# A minibinder on a gamma-butyrobetaine hydroxylase-like domain

The binder covers a patch of strands and loops on the gamma-butyrobetaine hydroxylase-like N-terminal domain-containing protein of a Planctomycetota bacterium, where aromatic and aliphatic side chains lie among charged ones. Its 69 residues form a leading loop and two helices. Nobody has measured binding here; every structure and effect comes from a predictive model.

Target sequence: MIEPVRMTQPSPELLLLTWKDGMESLHRGCELRRKCPCAGCIDEFTGAPILDPSTVPDDIQIRKIEVVGRYALRFLFSDGHDTGLFTFKFLRELAVKAQGQD

Starting binder: GELRRPNVPDSPEVERMEEFMIRLRRLVYPFKEGLRRLGLSEEEVERRVEGFRRMLDEMTDEMYRRLAQ

Every mutation is made in the binder, and each mutant is compared with the incumbent, the best design so far.

## The helices and the tip of the chain

Arg25, in the binder's first helix, packs against target Val68 and Leu85 and hydrogen-bonds to Tyr71. Briefly, what does R25I do to predicted binding?

Result: It impairs it. Isoleucine touches target Tyr71 and Leu85 but loses Val68 and the hydrogen bond, although binder Thr60 now bonds to Tyr71. Arginine's reach and polar tip probably both matter.

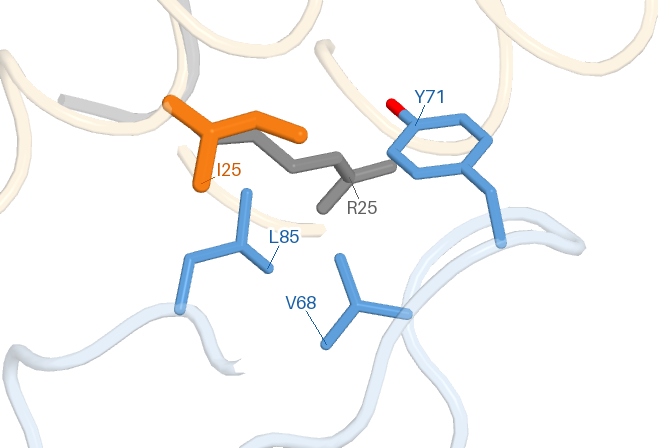
R25I beside target Val68, Tyr71 and Leu85, with the old side chain gray, the new one orange and the target's residues blue. The close-ups each come from a single predicted structure, whose polar contacts are dashed; the description keeps to bonds found in a majority of the models.

The binder's Gly1 makes a backbone hydrogen bond with target Met7. Is the G1F mutant predicted to bind better, worse or the same?

Result: Worse. Phenylalanine keeps that bond and adds packing against Met7, so the contacts do not explain the loss.

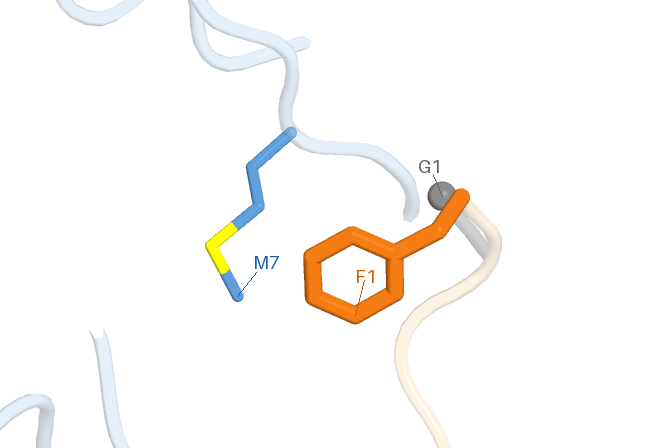
G1F beside target Met7.

Glu46, in the binder's second helix, sits near the like charge of target Asp82. Would E46P bind more weakly or more strongly in the model?

Result: More weakly, most likely. The like-charge pairing goes, and proline makes no lasting target contact. Lacking a backbone amide hydrogen, it may disturb the helix.

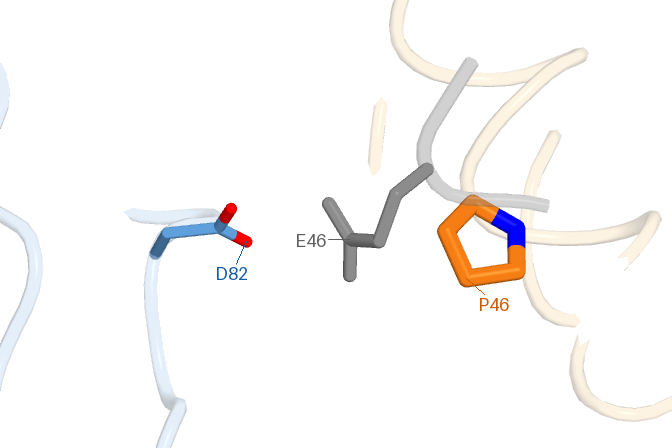
E46P with target Asp82.

Thr60, in the same helix, only grazes target Gly69 and Tyr71. Suppose T60E is introduced: is binding predicted to drop?

Result: No, it is predicted to rise, and this mutant becomes the incumbent. Glutamate packs against Tyr71 and hydrogen-bonds to it, while binder Tyr64 loses its packing on target Gly69. The longer side chain probably brings a good acceptor within easy reach of the tyrosine hydroxyl.

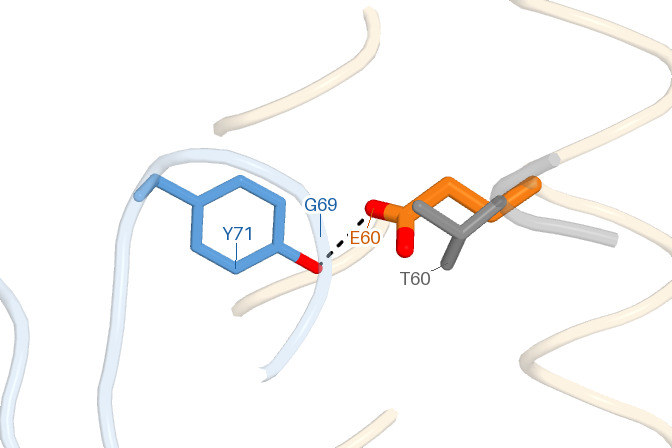
T60E beside target Gly69 and Tyr71.

## Around the target's Asp82

Binder Glu46 still lies near target Asp82. How does reversing its charge with E46R alter the modelled interaction?

Result: It leaves it essentially unaltered. Arginine finds no steady partner. Removing the like charge seems to gain little, which supports blaming the backbone for proline's effect.

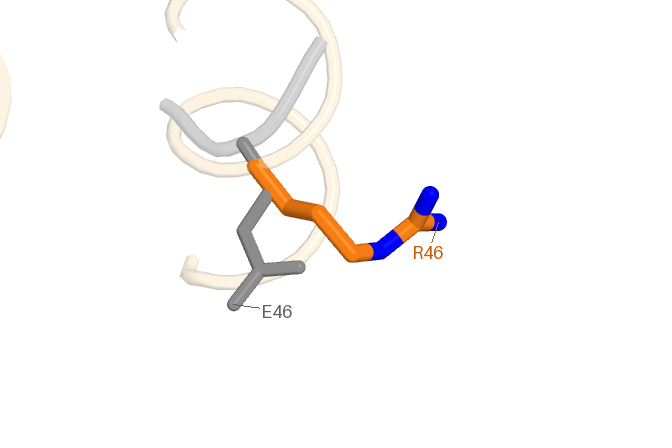
E46R, with no target residue close enough to be drawn.

Arg53, in the binder's second helix, makes a salt bridge to target Asp82 and bonds to its backbone, but also lies against the positive Arg74. What is the predicted effect of R53Q?

Result: Next to none. Glutamine gives up Asp82, yet packs against Arg74 and hydrogen-bonds to it, and binder Asp57 gains a salt bridge to Arg74. Gains and losses may cancel.

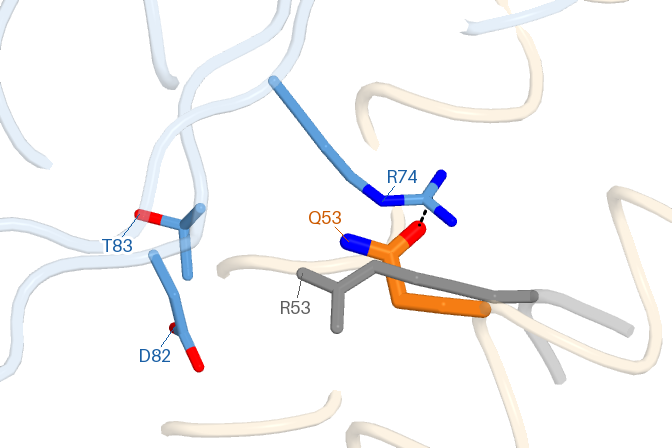
R53Q among target Arg74, Asp82 and Thr83.

Lys32, in the binder's first helix, also forms a salt bridge with target Asp82. Does K32N come out better, worse or the same in predicted binding?

Result: Worse. Asparagine merely brushes target Thr83. It is short and neutral, and the lost salt bridge is the likely cost.

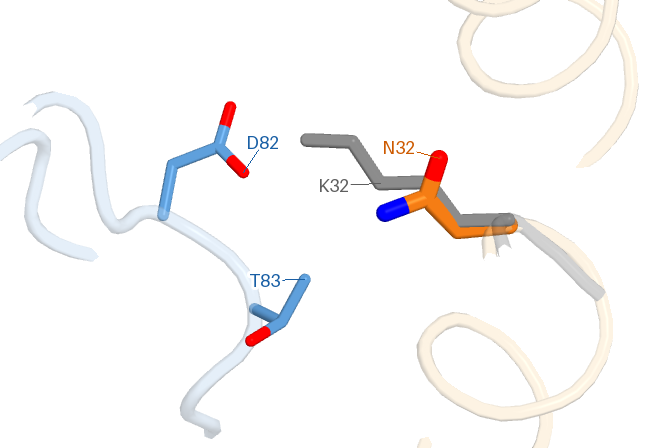
K32N near target Asp82 and Thr83.

## The leading loop and the middle of the interface

Asp10, in the binder's leading loop, pairs its charge with target Arg70. Would D10H be expected to bind more weakly or more strongly?

Result: Probably neither. Histidine hydrogen-bonds to Arg70 and packs against target Met1, which may make up for the salt bridge.

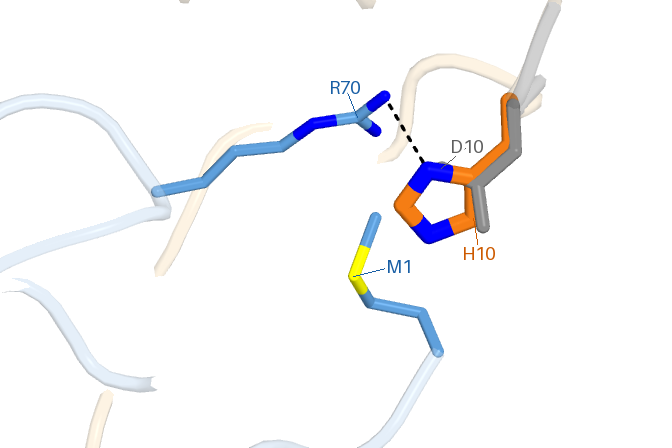
D10H with target Met1 and Arg70.

Tyr29, in the binder's first helix, rests on target Cys38, Ala39, Gly40 and Thr83. If Y29F is introduced, does predicted binding fall?

Result: No, it stays about level. Phenylalanine loses Cys38 but keeps the rest, suggesting that the hydroxyl is dispensable.

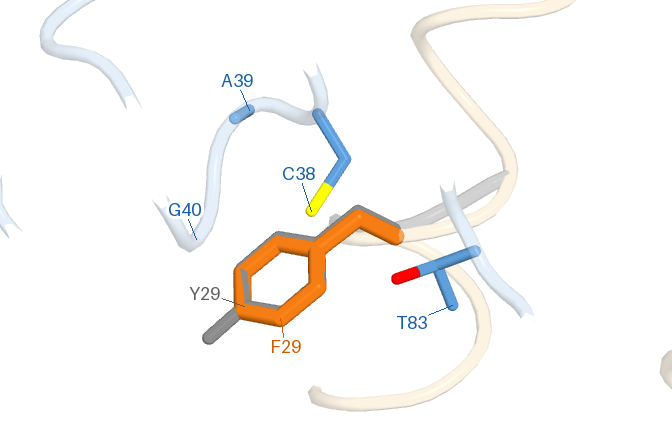
Y29F against target Cys38, Ala39, Gly40 and Thr83.

Ile22, on the same helix, packs against target Tyr71, Leu85 and Thr87. How does I22D change the computed interaction?

Result: It diminishes it. Aspartate scarcely reaches those residues. A charge that prefers water is probably a poor match for this largely nonpolar patch.

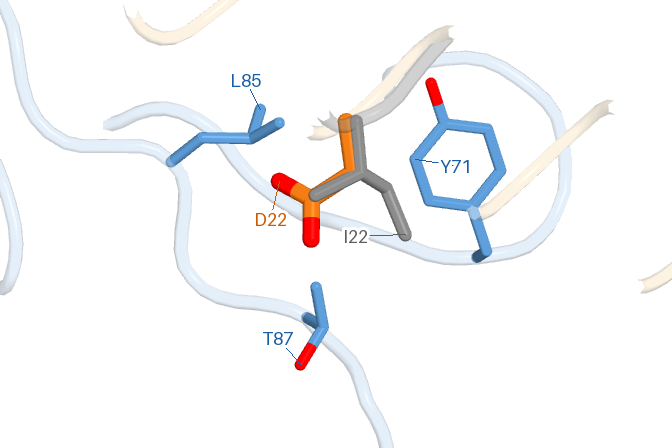
I22D facing target Tyr71, Leu85 and Thr87.

Back to binder Arg53, with its bonds to target Asp82 and its positive neighbour Arg74. What does R53W do to predicted binding?

Result: Improves it, and the new incumbent carries both T60E and R53W. Tryptophan gives up the salt bridge, keeps the bond to Asp82's backbone and spreads over target Arg74, Thr83, Gly84 and Leu85. Binder Val28 and Lys32 now pack against Thr83, and Lys32 bonds to the backbone of target Gly80. Meanwhile, binder Ile22 loses target Thr87, and binder Arg26 loses its bond to target Pro37. Glutamine also removed the like charge without a predicted gain, so the ring's broad packing is the likelier cause.

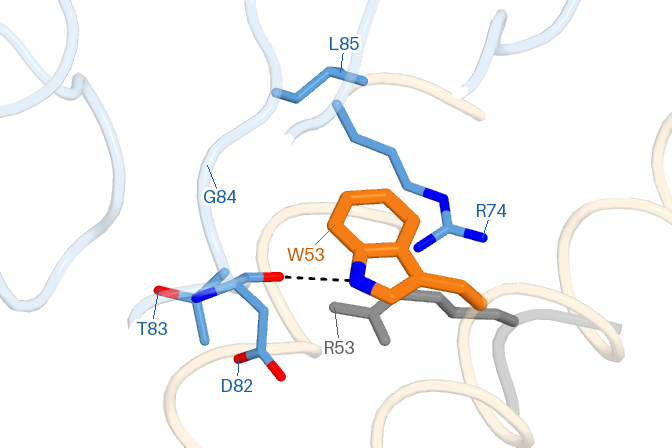
R53W among target Arg74, Asp82, Thr83, Gly84 and Leu85.

## Along the first helix and the loop before it

The binder's Glu33 has no lasting contact with the target. Is E33M predicted to be better, worse or the same?

Result: About the same. Methionine finds no partner either, presumably leaving its nonpolar surface unused. Binder Arg26 regains its bond to the backbone of target Pro37.

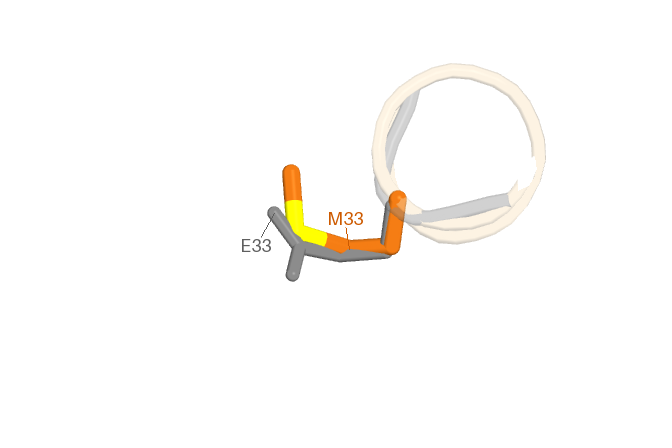
E33M, with no target residue near enough to show.

Binder Glu13, early in that helix, likewise has no steady target partner. Would E13A weaken or strengthen modelled binding?

Result: Probably neither. Alanine suits a helix and also stays clear of the target. The bond from binder Arg26 to target Pro37 returns again, with no evident benefit.

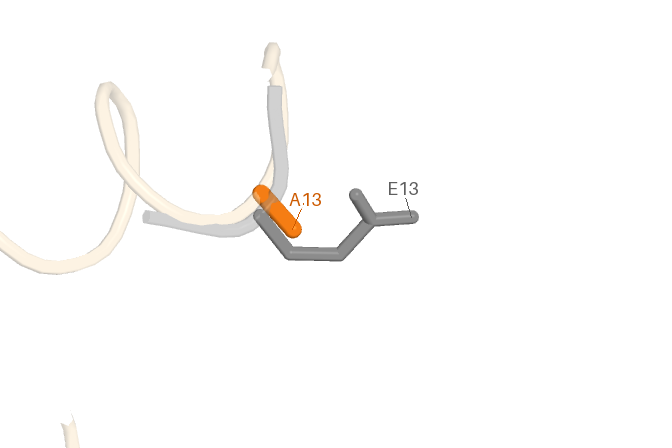
E13A, with no target residue within drawing distance.

Val8, in the binder's leading loop, hydrogen-bonds to target Arg70 through its backbone. Assume V8A is made: is binding expected to drop?

Result: No, it is expected to hold. Alanine keeps the bond, and binder Pro9 adds a backbone bond to Arg70. The side chain seems to matter little.

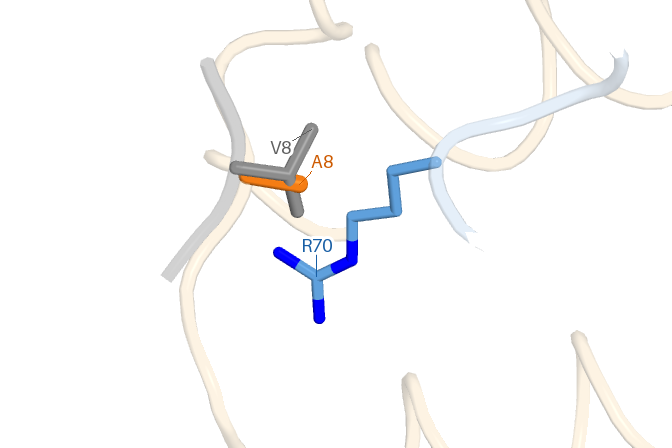
V8A beside target Arg70.

In this incumbent, binder Tyr29 lies on target Ala39, Gly40 and Thr83. How does Y29L alter the predicted interaction?

Result: The interaction is diminished. Leucine keeps Ala39 and Thr83 but loses Gly40, while binder Leu3 gains packing on target Arg6. Since phenylalanine is tolerated, a flat ring probably covers the glycine's exposed backbone better than a branched chain does.

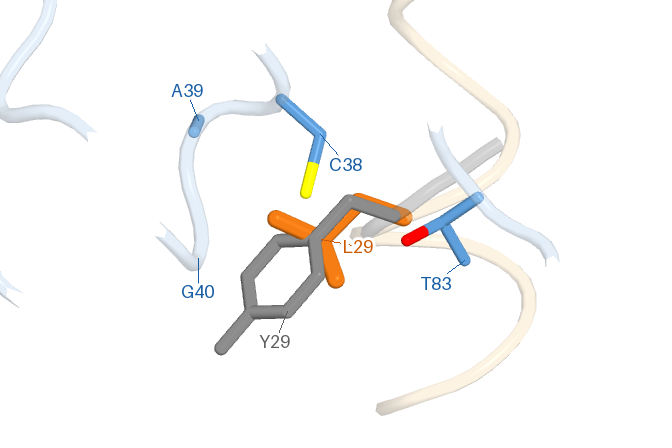
Y29L near target Cys38, Ala39, Gly40 and Thr83.

Binder Ile22 now packs against target Tyr71 and Leu85. Briefly, what does the model make of I22V?

Result: No real effect. Valine keeps both contacts. Taken with aspartate, this suggests that nonpolar character counts for more here than exact size.

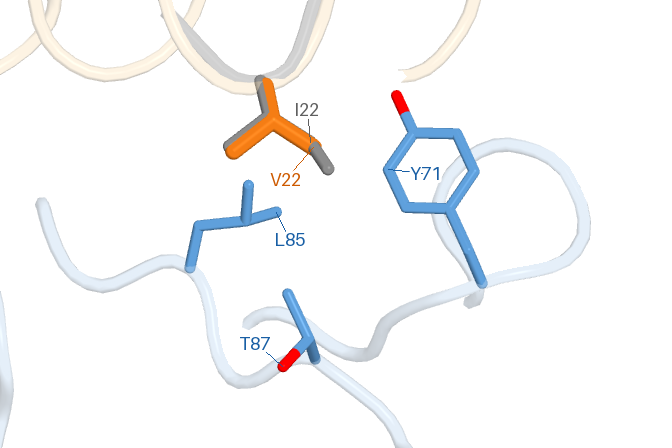
I22V facing target Tyr71, Leu85 and Thr87.

## The whole interface

The best design carries only T60E and R53W. It is predicted to bind far better than the starting binder, and its interface is modelled with confidence.

Final binder: GELRRPNVPDSPEVERMEEFMIRLRRLVYPFKEGLRRLGLSEEEVERRVEGFWRMLDEMEDEMYRRLAQ

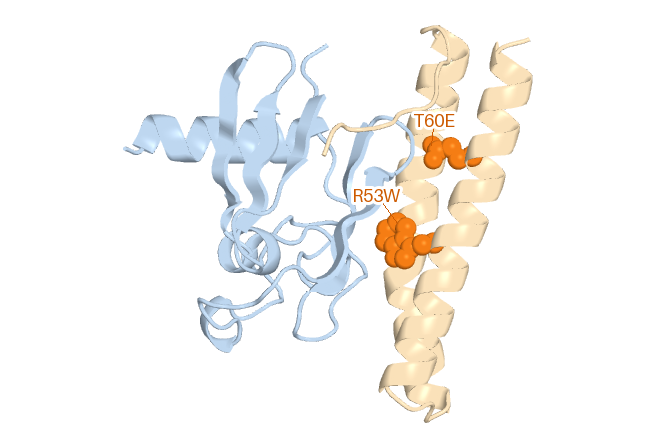
The final complex, with the target pale blue, the binder pale orange and the side chains changed by T60E and R53W as orange spheres.

What does this target want? The predictions favor nonpolar packing with long polar side chains around it. On the binder, that means tryptophan at 53 over the target's Arg74 and Thr83 to Leu85, an aromatic ring at 29 over target Ala39 and Gly40, and isoleucine or valine at 22 against target Tyr71 and Leu85. Binder Arg25 and Glu60 supply hydrogen bonds to target Tyr71, and binder Lys32 supplies a positive charge for target Asp82.

The leading loop holds target Val5 and Met7 through backbone bonds. Target Arg70 is met by binder Asp10, Glu18, Tyr64 and the backbone at 8, though histidine can stand in at 10. Binder Arg26, Glu50 and Arg54 add modelled salt bridges whose worth is untested. Binder positions 8, 13 and 33 tolerate the changes tried, as does 46 with arginine.

The predictions argue against a negative charge at binder position 22, leucine in place of the ring at 29, shorter neutral side chains at 25 and 32, phenylalanine at 1, and proline in the helix at 46.